Side-chain edits in a minibinder against an F5/8 type C domain

The target was an F5/8 type C domain-containing protein from Protostomia, possibly a single domain of it: MFDLALSEAGAQIILATSSDDKYPPENMIDGKDDTFWTTCGLYPQEFIIKFTSLVSINTIQISCYNVKKLKMEVSSDDNQAFKTLAEKELQPSDSAPQSEEISGRNVKAMNLRVVIESGYDHFCAVYKICVHGNAERS

The starting binder was: SSEERFNEFAEEYKQDFIDFVREYYGEDSELADAAEYSGELDEEMEEFAEKGETISKAFDKLLEENADLVDEDFEIEYHKFLQRLFIKELERQ

Computed backbone of the complex, before any changes:
Amino acid sequence: MFDLALSEAGAQIILATSSDDKYPPENMIDGKDDTFWTTCGLYPQEFIIKFTSLVSINTIQISCYNVKKLKMEVSSDDNQAFKTLAEKELQPSDSAPQSEEISGRNVKAMNLRVVIESGYDHFCAVYKICVHGNAERS
Amino acid sequence: SSEERFNEFAEEYKQDFIDFVREYYGEDSELADAAEYSGELDEEMEEFAEKGETISKAFDKLLEENADLVDEDFEIEYHKFLQRLFIKELERQ
Repeated sequence: MFDLALSEAGAQIILATSSDDKYPPENMIDGKDDTFWTTCGLYPQEFIIKFTSLVSINTIQISCYNVKKLKMEVSSDDNQAFKTLAEKELQPSDSAPQSEEISGRNVKAMNLRVVIESGYDHFCAVYKICVHGNAERS
Repeated sequence: SSEERFNEFAEEYKQDFIDFVREYYGEDSELADAAEYSGELDEEMEEFAEKGETISKAFDKLLEENADLVDEDFEIEYHKFLQRLFIKELERQ
């Protein structure tokens, strides 16, 4: 089972509501633990990962800071509306990053939309998002 | 301890806030003087530290209590200042 969200695997961030040149959204999918994307504006904030092909999502892992309400949505094609996969309220950050694992329930997806609906402070950061699953073309 | 770490950086962040306000309004700023000399910000910082909340909430509270001294353009620059402070804190993690 592979991380389908890695930029090295061909996944792309096709939308992000914040984009600071020093902390761009691509930092979430570069495979590094010490890079991050940070928000620049008011909640809600969101980003969309497009996979190289239709995939089946098994699990999603996210490492972040100051996130409160988190919503995961999927679409199986660029023209379809997103459907809710999961909603979570995370525990507050302390001196360590928040870490959540969310079941993908083997849903089929071309796109994963991540919505940060609220946070524990003015800004939040996402260090890494991993999406484990299988490409459907094989 | 996390309390000792908070105290170590809290005074730096307080000074960063005061410097930001003086840069925006000038050295004779009523708001900056309130933050630096009135004791009001220090009281807010202690209260929020006891609750385990972020220092930015103490700054927010000071601005709420001195709203007559704050204009709409300042709020935009304050939001940018808070982002810089957040990143500074993240890089210390």

All structures and outcomes below came from computational prediction, and none was measured in a laboratory.

The first mutant, F86→W/I87→V/L90→F, altered the binder's fifth helix. F86 had lain against target Y65, F123, C124 and A125, I87 against target Y23 and T38, and L90 against target F36, Y65 and A125. The binder was predicted to hold the target far less firmly. It could not be placed reliably, perhaps because the larger rings crowded the interface.

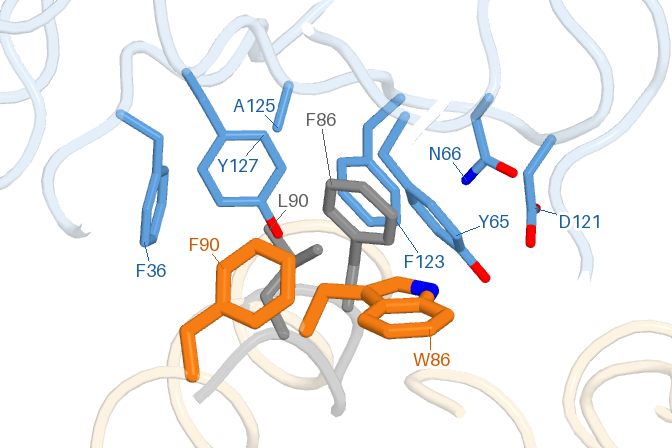
F86→W and L90→F near target F36, Y65 and F123, with old side chains gray, new ones orange and target residues blue. The close-ups each come from a single predicted structure, whose polar contacts are dashed; the discussion ignores those that don't recur across predictions.

S56→N/F86→R/L90→Y replaced F86 and L90 again, along with a serine hydrogen-bonded to target D121. The mutant ended up with much worse predicted binding. No dependable complex emerged, and burying arginine among aromatic residues may have contributed.

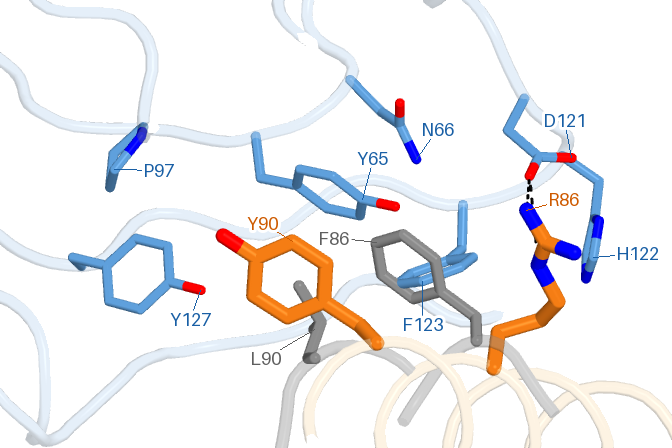
F86→R and L90→Y near target Y65, F123 and Y127.

L90→Y/E91→R/Q93→L changed the same leucine, a glutamate hydrogen-bonded to target Y23, and a glutamine grazing target Y65 and S95. Predicted affinity fell. Y90 hydrogen-bonded to the target backbone at F123 and C124, R91 kept the bond to Y23, and L93 gained contacts, but binder F86 lost target Y65, C124 and A125. The tyrosine may have displaced it.

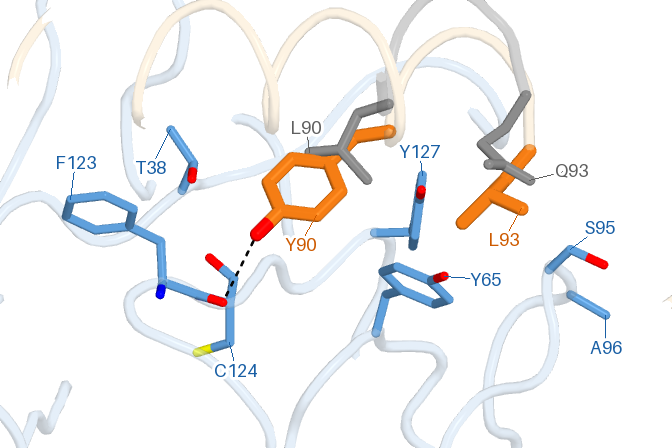
L90→Y and Q93→L near target Y65, S95, C124 and Y127.

In L82→W/Q83→L/Q93→F, the old L82 had touched target H122, while Q83 had met target F123 and hydrogen-bonded to the T39 backbone. With these edits installed, the binder was predicted to be far inferior. Its position was unresolved; added bulk and removal of the polar amide were both plausible causes.

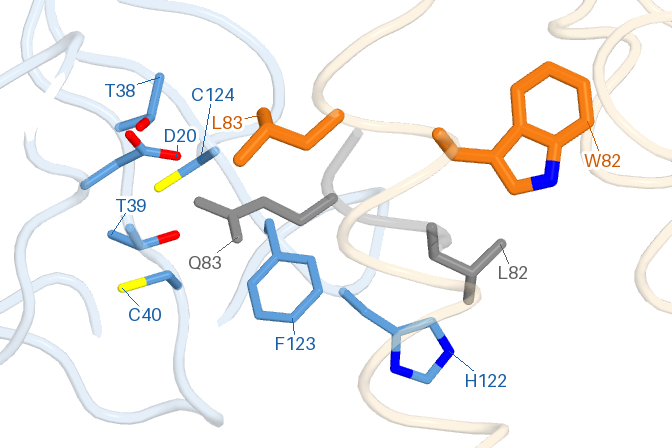
L82→W and Q83→L near target T39, H122 and F123.

K57→V/H79→L/L90→E replaced a lysine skimming target Y120, a histidine resting on target F123, and L90. Applied to the working design, still the starting sequence, it strongly disfavored modelled binding. No reliable arrangement was found, possibly because glutamate brought charge to a nonpolar patch.

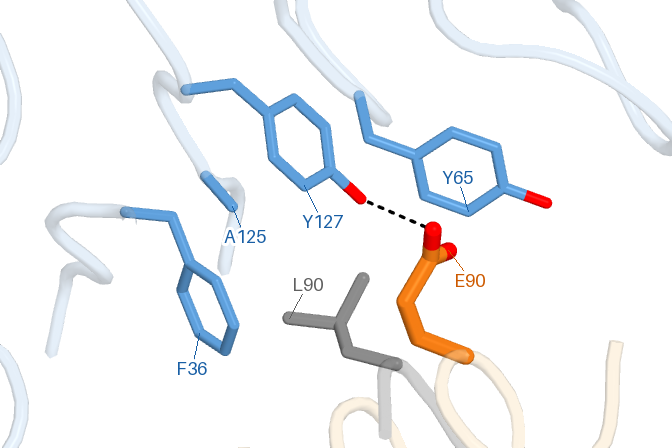
L90→E near target F36, Y65 and A125.

D60→N/H79→W/F86→M changed an aspartate hydrogen-bonded to target H122, together with residues touching target F123. Binding was expected to decrease sharply. The complex was too uncertain to assign a cause, although methionine lacks the flat ring that F86 had offered.

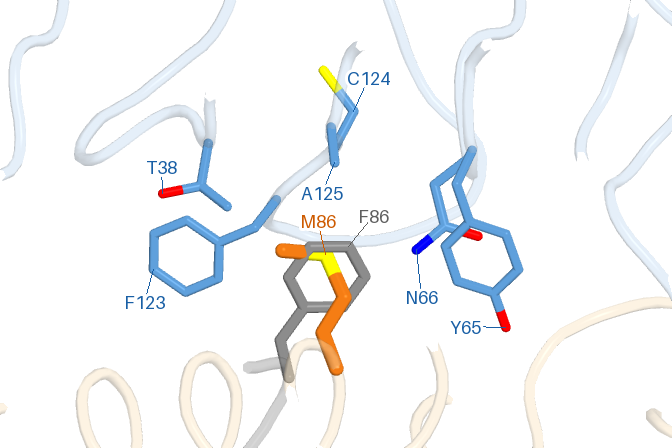
F86→M near target Y65, F123 and C124.

L90→N changed only the leucine lying against target F36, Y65 and A125. The binder was predicted to grip the target much less firmly, and it had no trustworthy placement. Since asparagine is similar in size but polar, this position probably depended on hydrophobic contact.

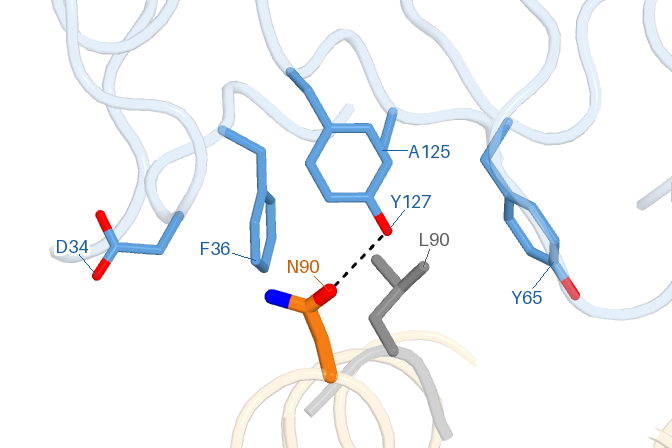
L90→N near target F36, Y65 and A125.

S56→P/L82→A/Q83→N altered residues contacting target D121, H122, T39 and F123. The mutant ended up binding worse in the prediction. N83 kept the bond to the target T39 backbone, but P56 made no lasting contact and A82 only brushed target F123. The losses at 56 and 82 may have outweighed new contacts from binder T54 to target Y65 and N66.

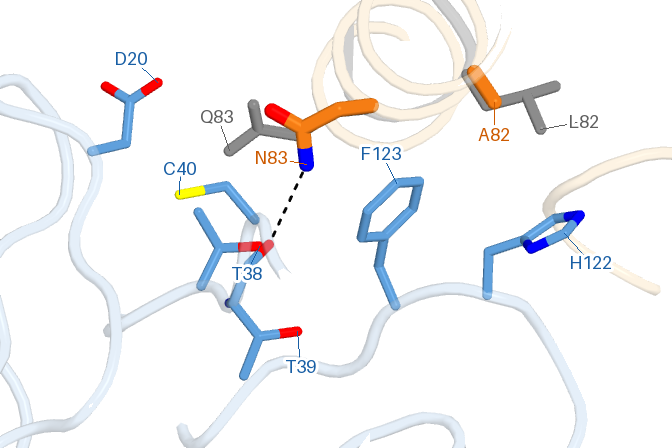
L82→A and Q83→N near target T39, H122 and F123.

Q83→Y replaced just the glutamine that met target T39 and F123. Predicted affinity rose, and this mutant became the working design. Y83 gave up the T39 bond but hydrogen-bonded to target D20 and T38 while lying against D20, C40 and F123. Binder F86 also traded target A125 for T38. A ring tipped with a hydroxyl apparently suited this partly polar, partly nonpolar site.

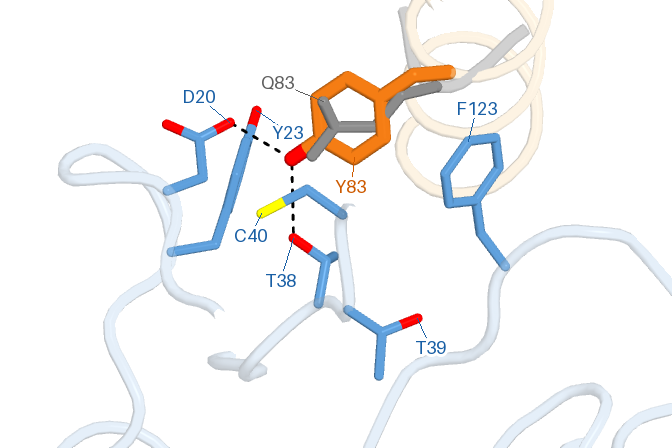
Q83→Y near target D20, T38, C40 and F123.

S1→L/Y83→A/E91→I replaced that tyrosine, the glutamate bonded to target Y23, and a serine without lasting target contact. With these edits in place, the binder was computed to be far inferior. It could not be positioned with confidence, plausibly because the side chains at 83 and 91 could no longer form hydrogen bonds.

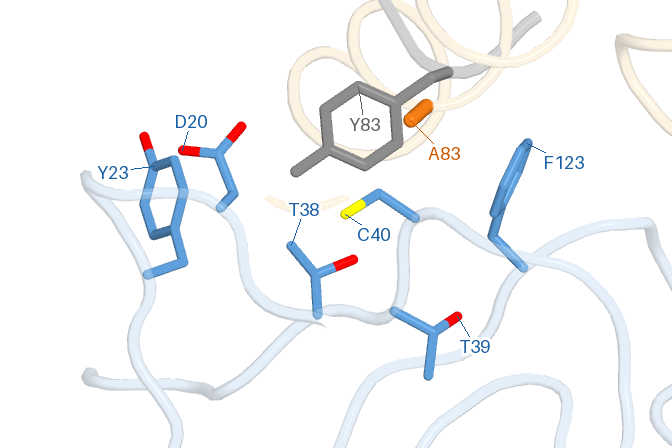
Y83→A near target D20, T38 and F123.

E44→L changed a glutamate in the binder's third helix that had no persistent target contact. Applied to the working design, it favored predicted binding and was carried forward. L44 made no persistent contact either, so the interface did not explain the gain.

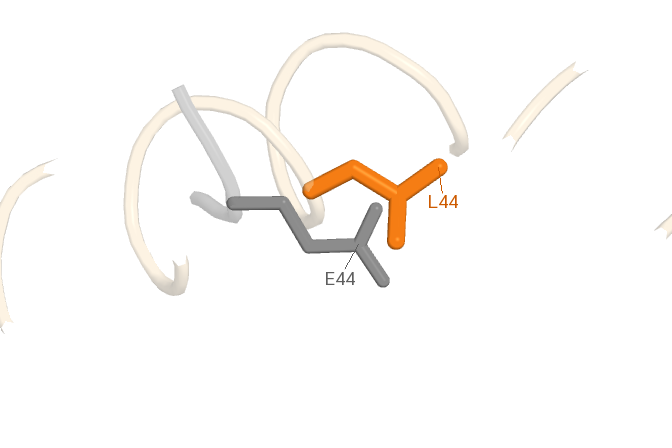
E44→L, with the old binder laid onto the new pose and no target residue close enough to draw.

I87→T/E89→Y/L90→V replaced the isoleucine on target Y23 and T38, a glutamate grazing target Y65, and L90. Binding was expected to decrease relative to the working design. Y89 hydrogen-bonded to target Y65, but T87 lost T38, and V90 lost Y65 and A125 while keeping F36 and gaining Y127. The shorter side chains probably filled the interface less well.

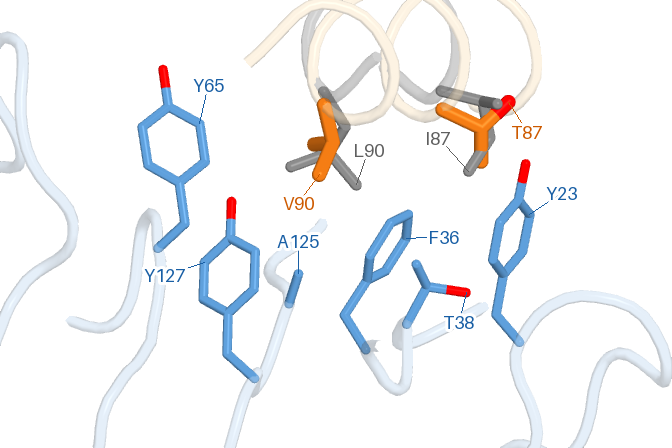
I87→T and L90→V near target Y23, F36, T38 and Y65.

In S2→R/E75→L/H79→N, the old S2 had hydrogen-bonded through its backbone to target D94, E75 had lacked a stable contact, and H79 had rested on target F123. The binder was predicted to hold the target more firmly, and all three edits entered the working design. R2 lay against target P92, L75 remained unengaged, N79 only skimmed target F123, and binder S56 lost its bond to target D121. These mixed changes did not identify the source of the gain.

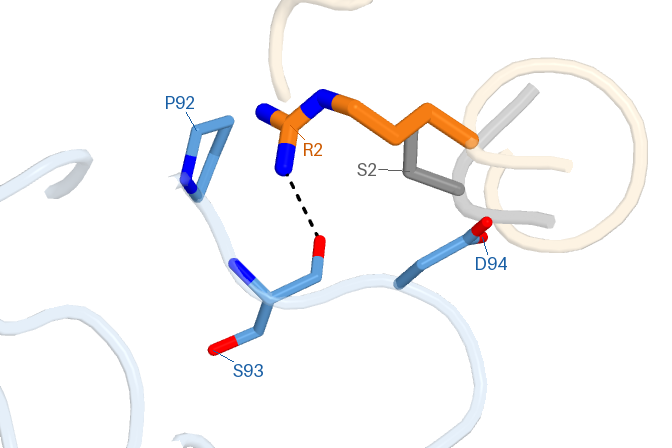
S2→R near target P92, S93 and D94.

E89→A shortened the glutamate that lightly touched target Y65. The binder ended up with worse predicted binding. A89 had no lasting contact, and binder S56 regained its bond to target D121. Losing so marginal a contact did not clearly explain the decline.

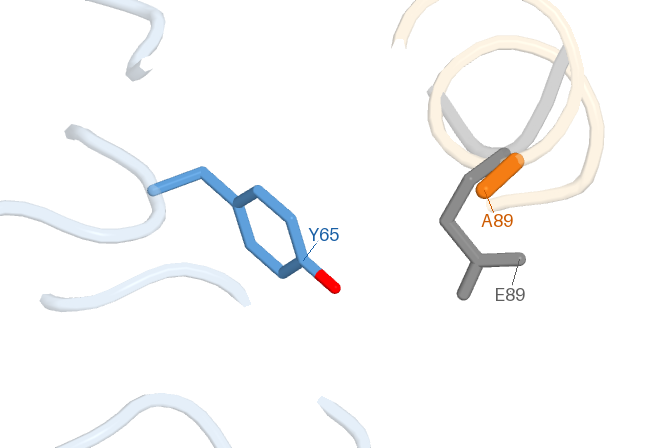
E89→A near target Y65.

Y83→R exchanged the tyrosine bonded to target D20 and T38 for a positively charged residue. Predicted affinity fell steeply. R83 formed a salt bridge with target D20, bonded to the T39 backbone and still touched C40 and F123, but both it and binder F86 lost target T38. Charge pairing apparently could not replace the fit of the tyrosine.

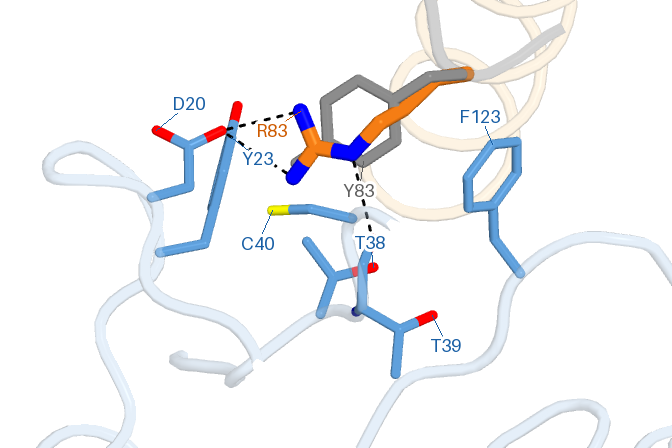
Y83→R near target D20, T38, T39 and F123.

E3→F/E27→G/Y83→K changed the same tyrosine and two glutamates without stable target contacts. With these edits installed, the binder was predicted to be inferior. K83 formed a salt bridge with target D20, bonded to T38 and the T39 backbone, and touched F123 but not C40. This again suggested that the ring mattered, although the other edits may have contributed.

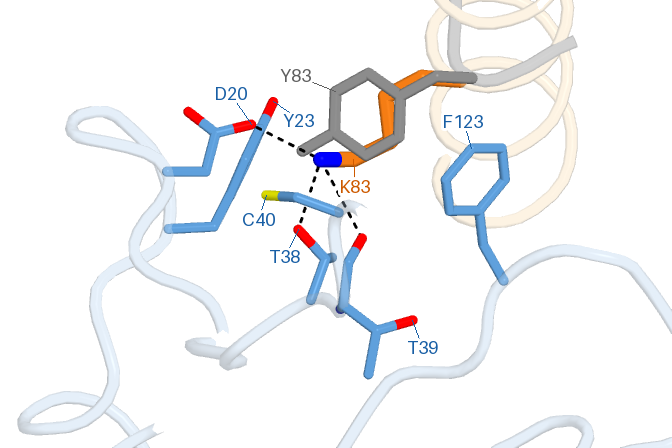
Y83→K near target D20, T38, C40 and F123.

D60→E lengthened the fourth-helix aspartate bonded to target H122. Applied to the working design, it disfavored computed binding. E60 kept the hydrogen bond and binder S56 regained target D121, so the contacts left the result unexplained.

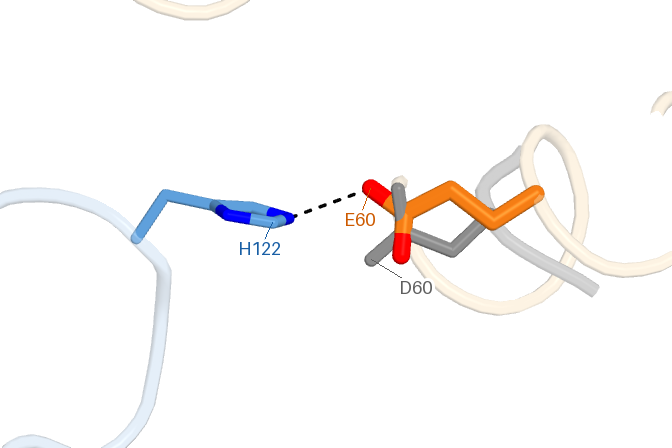
D60→E near target H122.

L82→R replaced the leucine resting against target H122. Binding was expected to drop below that of the working design. R82 still touched the histidine and added a hydrogen bond to it, which perhaps did not repay the cost of confining a flexible, charged side chain.

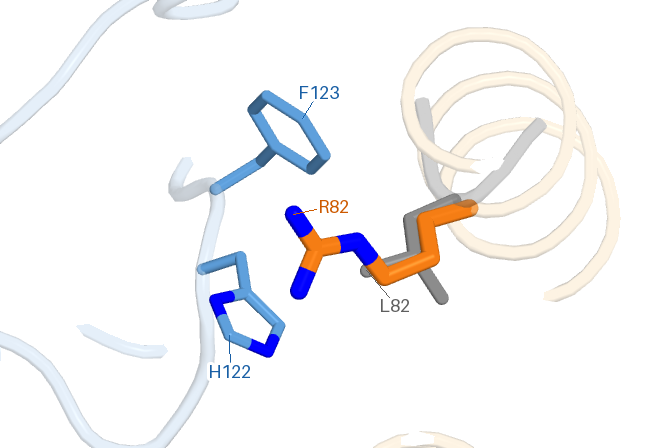
L82→R near target H122 and F123.

R5→T/L90→R/E91→P changed an arginine bonded to the target D94 backbone, along with L90 and the glutamate bonded to target Y23. The binder was predicted to hold the target far less firmly. No credible complex resulted; charge at the hydrophobic site and proline in the helix were both likely liabilities.

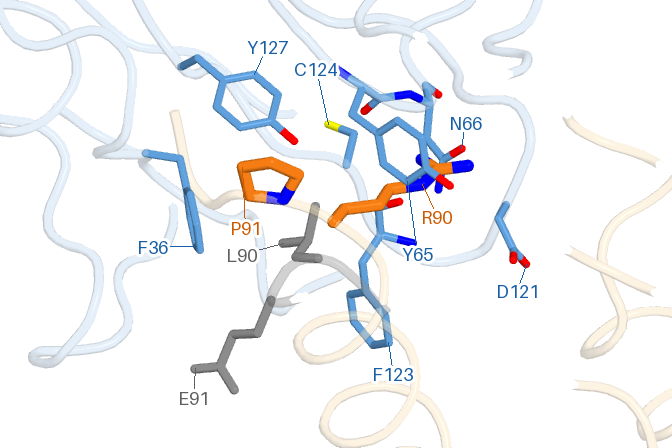
L90→R and E91→P, laid onto the earlier design's pose, near target F36, Y65 and Y127.

The best design combined S2→R/E44→L/E75→L/H79→N/Q83→Y and was predicted to bind far better than the start, with a confidently modelled interface: SREERFNEFAEEYKQDFIDFVREYYGEDSELADAAEYSGELDELMEEFAEKGETISKAFDKLLEENADLVDEDFLIEYNKFLYRLFIKELERQ

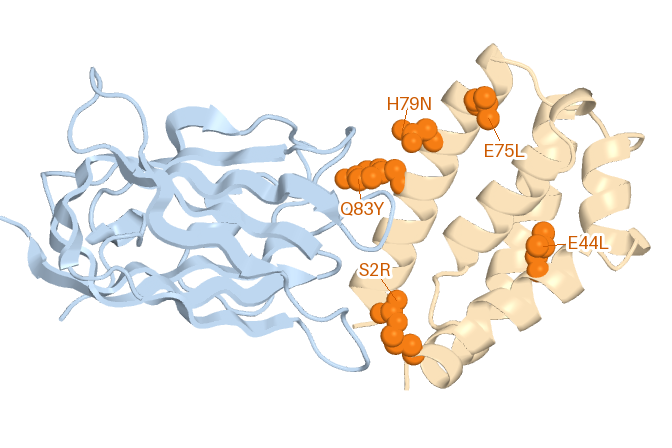
The final complex, with the target pale blue, the binder pale orange and side chains that differ from the start as orange spheres.

The predictions favored an interface carried by the binder's fifth helix. They favored tyrosine at 83, hydrogen-bonding to target D20 and T38 with its ring against C40 and F123, and leucine at 90 against target F36, Y65 and A125. Phenylalanine at 86 and isoleucine at 87 completed this hydrophobic face, although neither was edited alone. Target H122 was best served by binder L82 and the short acid D60, while binder R5, T54 and E91 supplied hydrogen bonds to target D94, D121 and Y23, respectively. Leucine at 44, glutamate at 89 and the combination of R2, L75 and N79 were also favored, for reasons the contacts left unclear. The predictions argued against a polar residue at 90, arginine at 82 or 83, and glutamate at 60. Combined edits also cautioned against charged, aromatic or smaller residues at 90 and against replacing F86. An added hydrogen bond or salt bridge did not by itself ensure better predicted binding.